Engineer: The target is a DUF2255 domain-containing protein from Actinomycetes, possibly just one domain of it. The site spans several strands and adjoining loops, and the binder is a nanobody.

Target sequence: MTHSAERFRAYGKDHHYAKITSTVDRVFDREDGHVLISTRIGTDDTATTTAKQLADVYRSYAGDTPKATTVTIYNVLNDALVTQQLHKK

Starting nanobody: QLQLVESGGGLVQAGGSLRLSCTASGSTYSMGWFRQGPGKEREFVAYIRDDDGSTYYADSVKGRFTISRDNAKNTLYLQMNSLKSEDTAVYYCAADPRDVPLVKVWGKGTRVTVSS

Computed backbone of the complex, before any changes:
């Protein structure tokens, strides 16, 4: 879990997404293929847009053939903001 | 499965103080307090994050309420000072269990009534 978040934040830093990936607290890789991302994204009107951007970055990080199927982004209160599919095409 | 038990609710005069407690039956990540007043939707009150202990408060309670936790006792606290009639609500503890992350679990709530 902790290693997953560090790797994802490092990916963001290396690919010029640090602004968004710095909000990431924890990444949980469930065995059923769901990835859950805890963040410091707030509760204001921009939260869903920011969460969608982060999910897009995670999809890029996961690559063309991810074993995981979905990613869900959670706000600072651990409420779900968005869920996106990670499948190629 | 994680269970949350709130206590400390009751009747209190405006301007008074009350301390709520919430004991968790197992390990948690983040915890917080939410409340539901008469005819209102449940609203965020205060939240404490596991990772660095950062606290967050609704604007309506900033400066009056203090959230804290005792990790050794698996207990979350809400110190409520300078209480107002609009603080009347059922207060719910919420927690994020360590074994099922980001699946928020709720207590049954404890009622706080602030009289004039």

Analyst: Every structure and binding outcome here comes from prediction, not measurement. Numbering is sequential along each chain, with no antibody scheme. The target offers charges at Asp25, Arg26, Arg40 and Asp79, hydrophobic surface at Phe28, Leu36 and Tyr74, and a loop bearing Val76, Leu77 and Asn78.

Engineer: What does Ser30Tyr+Tyr47Phe+Arg49Phe do to the nanobody?

Analyst: It gives a poorer predicted binder, with no reliable placement. Framework residue Tyr47 originally hydrogen-bonds to the target's Leu77 backbone and Asn78, while Arg49, at the start of CDR2, forms a salt bridge with target Asp25. Phenylalanine has neither the hydroxyl nor the charge, which may explain the loss.

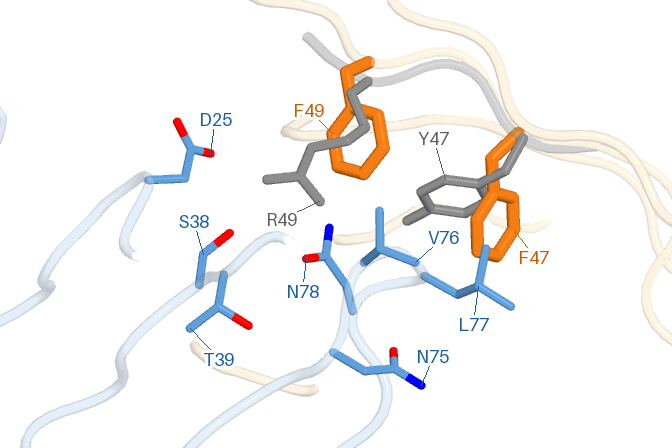
Arg49Phe and Tyr47Phe are overlaid on the earlier pose near target Asp25, Leu77 and Asn78, with old side chains gray, new ones orange and target residues blue. The close-ups each come from a single predicted structure, whose polar contacts are dashed; the description keeps to bonds found in a majority of the models.

Engineer: And Tyr47Met+Arg49Lys+Pro101Asn?

Analyst: The modelled interaction gets weaker, and the pose is uncertain. Lysine keeps the charge but may not reproduce arginine's hydrogen bonds to the target backbone at Thr39 and Val76. The mutant also replaces Tyr47 and CDR3's Pro101, which rests against target Phe28, so no single cause stands out.

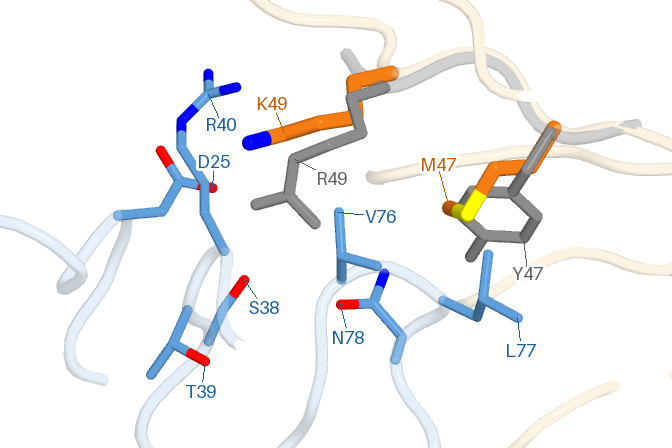
Arg49Lys and Tyr47Met are overlaid on the earlier pose near target Asp25, Thr39 and Val76.

Engineer: How about Ser30Asn+Arg49Ser+Leu102Phe?

Analyst: This is a poorer predicted binder, without a dependable pose. Serine is probably too short to reach Arg49's partners. In CDR3, Leu102 nestles among target Phe28, Leu36, Ser38, Tyr74 and Asn78, where a rigid ring may fit less well.

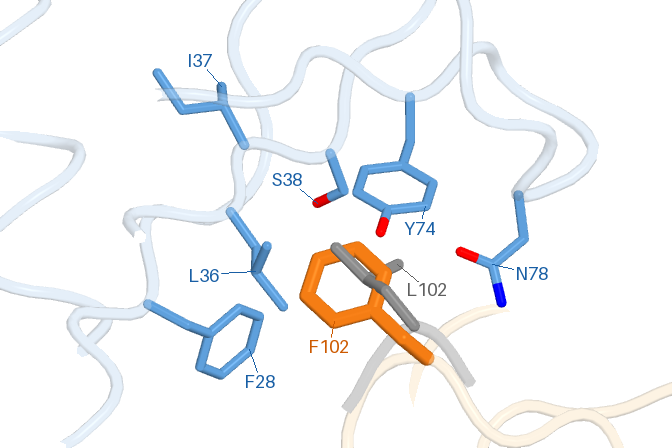
Leu102Phe is shown with target Phe28, Leu36 and Tyr74.

Engineer: What happens with Ser30Asp+Arg49Tyr+Leu102Phe?

Analyst: The modelled interaction gets much weaker, leaving the new contacts unknown. Removing the positive partner of target Asp25 while adding an acid in CDR1 could make the charges less compatible.

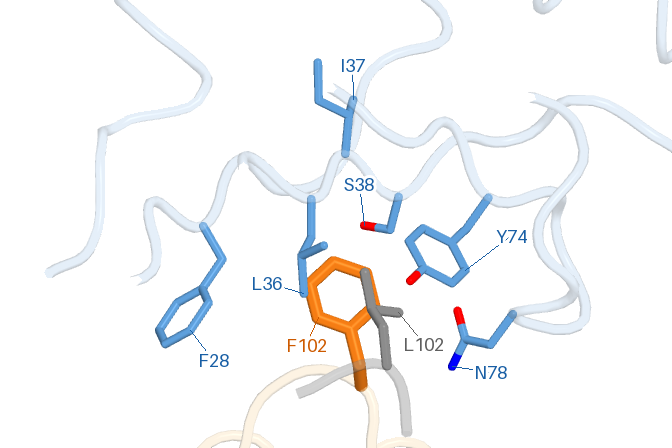
Leu102Phe appears beside target Phe28, Ser38 and Tyr74.

Engineer: And just Arg49Ser+Leu102Phe?

Analyst: It too is a poorer predicted binder with an unresolved pose. The pair is therefore harmful with Ser30 untouched, though I cannot separate the lost salt bridge from the altered hydrophobic fit.

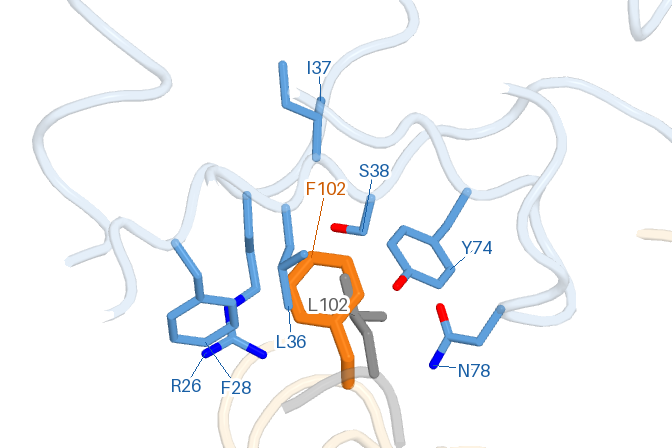
Leu102Phe is drawn with target Arg26, Phe28 and Leu36.

Engineer: What about Tyr29Asp+Arg98Lys?

Analyst: Predicted binding is about the same, so the start remains the working design. In CDR1, Tyr29 lies against target Arg26 and Phe28, whereas Asp29 makes a salt bridge with Arg26. CDR3's Arg98 sits near that same positive charge, and Lys98 has no steady contact. Gains in charge pairing may offset lost packing.

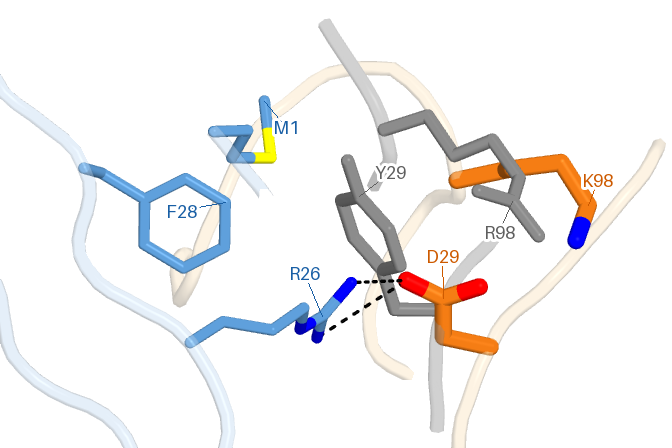
Tyr29Asp and Arg98Lys are shown with target Arg26 and Phe28.

Engineer: How does Arg49Ala+Pro101Leu+Leu102Phe fare?

Analyst: The modelled interaction weakens, and no trustworthy pose emerges. Alanine cannot supply arginine's polar bonds, and both CDR3 mutations add bulk where the nanobody meets target Phe28. Either effect could contribute.

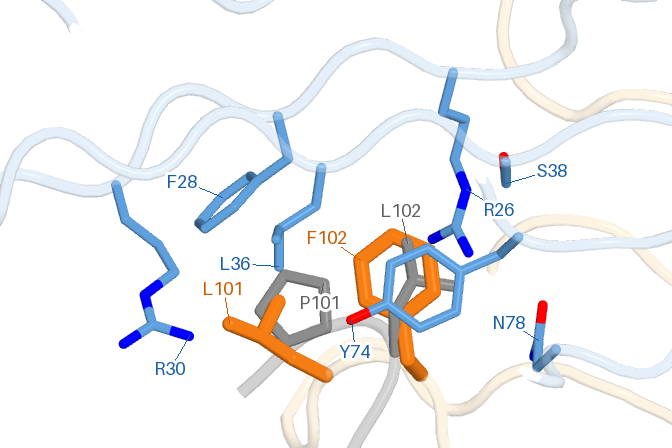
Leu102Phe and Pro101Leu appear near target Phe28, Leu36 and Tyr74.

Engineer: And Asp52Asn+Ser54Val+Lys104Ile?

Analyst: That is a far poorer predicted binder, with no clear placement. In CDR2, Asp52 pairs with target Arg40, which Ser54 only grazes. In CDR3, Lys104 pairs with target Asp79 and hydrogen-bonds to the backbone of Leu77 and Asn78. Neutral replacements rule out both salt bridges, a plausible cause.

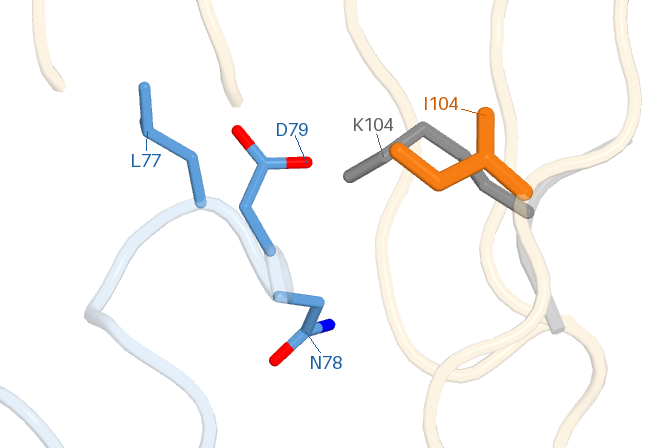
Lys104Ile is overlaid on the earlier pose beside target Leu77, Asn78 and Asp79.

Engineer: What does Met31Ala do?

Analyst: It leaves predicted binding essentially unchanged and is not kept. Neither side chain at this CDR1 position makes steady contact with the target. The nanobody's Arg49 loses its bond to the target's Thr39 backbone, apparently at little cost.

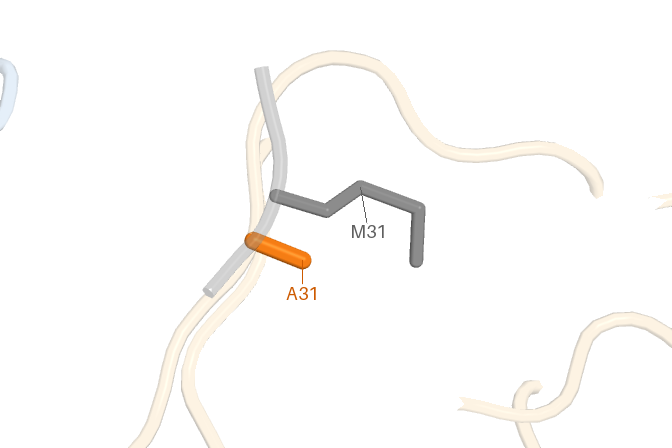
Met31Ala is shown with no target residue close enough to draw.

Engineer: And Lys104His?

Analyst: The modelled interaction gets weaker, and the pose becomes unreliable. This single mutation shows that Lys104 matters. Histidine is shorter and mostly neutral, so it probably cannot engage both target Asp79 and the neighboring backbone.

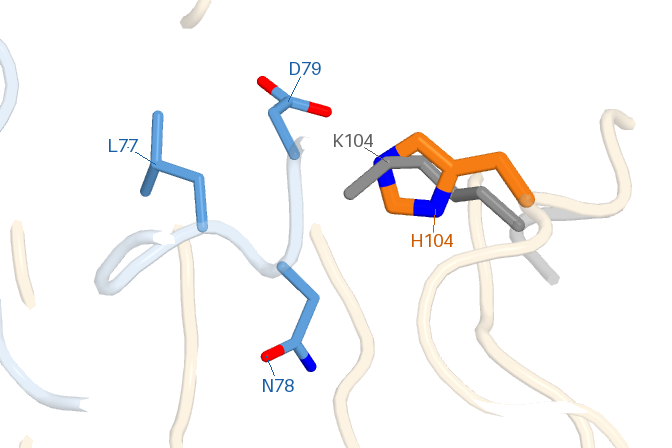
Lys104His is overlaid on the earlier pose near target Leu77, Asn78 and Asp79.

Engineer: What about Ser30Gln?

Analyst: A poorer predicted binder results. Ser30 only brushes target Asn78, and the mutant cannot be placed with confidence, so contacts do not explain it. Glutamine may be too long here.

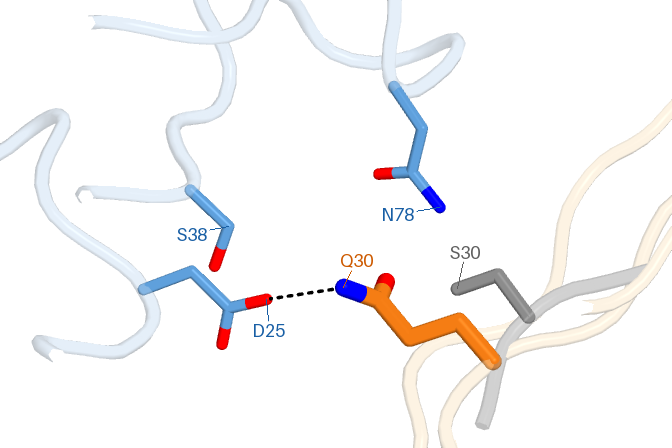
Ser30Gln appears with target Asp25, Ser38 and Asn78.

Engineer: How does Asp96Glu fare?

Analyst: The modelled interaction gets stronger, and this becomes the working design. In CDR3, Asp96 hardly reaches target Asn78, but Glu96 lies against it and forms a salt bridge with target Arg26. The extra methylene seems to bring the same charge within reach. Elsewhere, the nanobody's Ser54 gains a hydrogen bond to target Arg40.

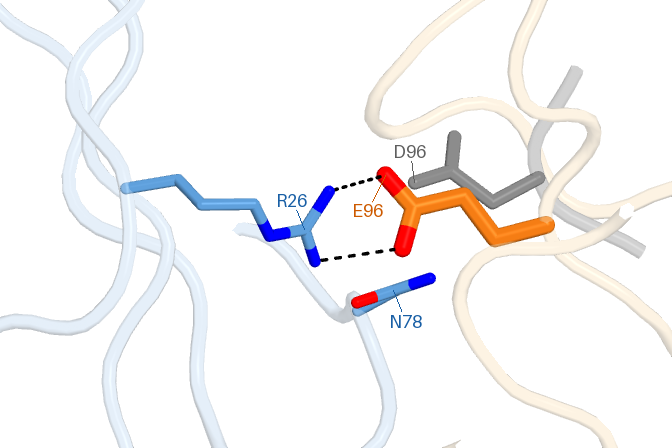
Asp96Glu is shown with target Arg26 and Asn78.

Engineer: What if Ser30Asn+Pro97Ser is added?

Analyst: The mutant is a better predicted binder, and both mutations carry forward. Asn30 turns a marginal contact with target Asn78 into a hydrogen bond. The nanobody's Tyr47 gains packing against target Val76 and Asn78, while its Tyr29 leaves target Phe28. Position 97 has no steady contact either way, but removing proline may relax CDR3, so either mutation could be responsible.

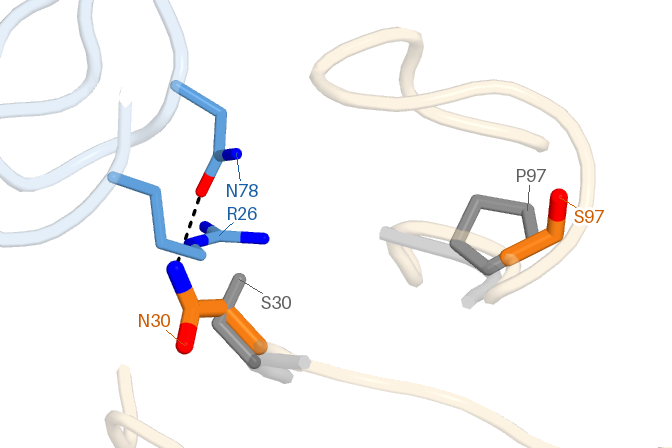
Ser30Asn and Pro97Ser are drawn with target Arg26 and Asn78.

Engineer: And Thr28Ile+Met31Ala+Val103Lys?

Analyst: The modelled interaction strengthens, and all three join the working design. None of these CDR1 and CDR3 positions contacts the target steadily, before or after. The nanobody's Lys104 gains packing against target Asn78, hinting at an indirect effect on loop shape, but the contacts explain little.

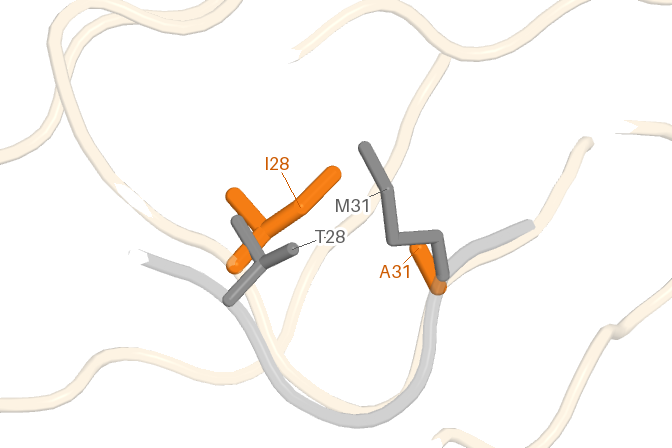
Thr28Ile and Met31Ala are shown with no target residue near enough to draw.

Engineer: What does Asn30Asp+Ser97Pro do?

Analyst: It makes a poorer predicted binder and is dropped. Asp30 keeps the hydrogen bond to target Asn78 and adds a salt bridge to Arg26. However, the nanobody's Arg49 and Lys104 lose packing against target Val76 and Asn78, respectively. Restoring proline may constrain CDR3, or Asp30 may compete with Glu96 for the same arginine.

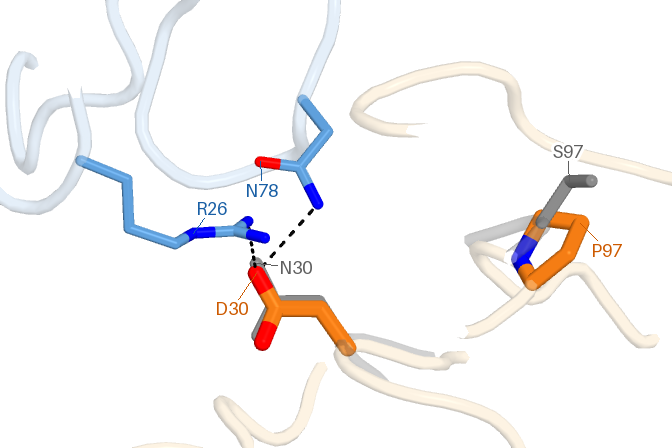
Asn30Asp and Ser97Pro appear with target Arg26 and Asn78.

Engineer: How about Asn30Tyr+Asp51Thr?

Analyst: The modelled interaction gets far weaker. Tyr30 gives up the bond to target Asn78, instead hydrogen-bonding to Asp25 and leaning on Arg26. In CDR2, Thr51 replaces a like-charge encounter with target Asp25 by a hydrogen bond. Those contacts look attractive, but the nanobody's Tyr47 loses packing against target Val76 and Asn78, suggesting that the hold on this loop matters more.

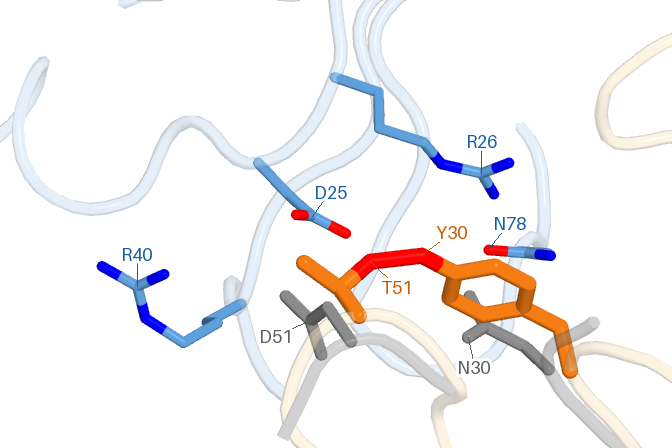
Asn30Tyr and Asp51Thr are shown with target Asp25, Arg26, Arg40 and Asn78.

Engineer: And Arg49Tyr+Glu96Lys+Leu102Ala?

Analyst: This is a much poorer predicted binder, lacking a credible pose. It removes the salt-bridge partners of target Asp25 and Arg26, puts a positive charge where the acid pairs with Arg26, and shrinks the leucine facing the hydrophobic patch. All could hurt.

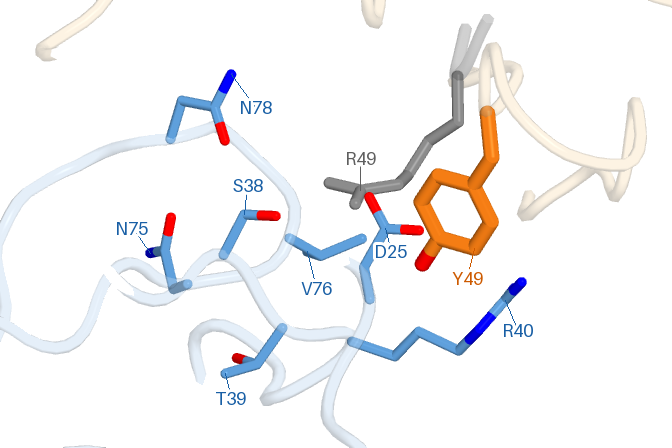
Arg49Tyr is drawn with target Asp25, Ser38 and Val76.

Engineer: Which design is best overall?

Analyst: The working design carrying Thr28Ile+Ser30Asn+Met31Ala+Asp96Glu+Pro97Ser+Val103Lys. It is a far better predicted binder than the start, with a confidently modelled interface.

Final nanobody: QLQLVESGGGLVQAGGSLRLSCTASGSIYNAGWFRQGPGKEREFVAYIRDDDGSTYYADSVKGRFTISRDNAKNTLYLQMNSLKSEDTAVYYCAAESRDVPLKKVWGKGTRVTVSS

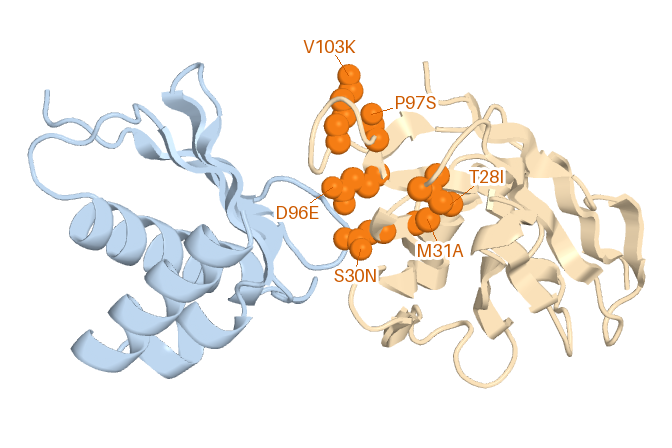
The whole final complex shows the target in pale blue and the nanobody in pale orange, with side chains that differ from the start as orange spheres.

Engineer: So what does this target want from a binder?

Analyst: The predictions favor a close hold on the target loop from Val76 to Asp79. The nanobody supplies aromatic packing through Phe44, Tyr47 and Tyr56, hydrogen bonds to target Asn78 through Asn30, Tyr47 and Glu96, and a long positive side chain, Lys104, for target Asp79 and the loop backbone. They also favor arginine at 49 opposite target Asp25, an acid at 96 long enough to reach target Arg26, and the nonpolar Pro101 and Leu102 against the patch around target Phe28.

They disfavor glutamine at binder position 30, possibly tyrosine too, and the loss of Lys104. Every mutant replacing Tyr47, Arg49, Pro101 or Leu102 is a poorer predicted binder, though none of these changes appears alone. New salt bridges or hydrogen bonds elsewhere do not seem to pay when they come with a looser hold on the target loop.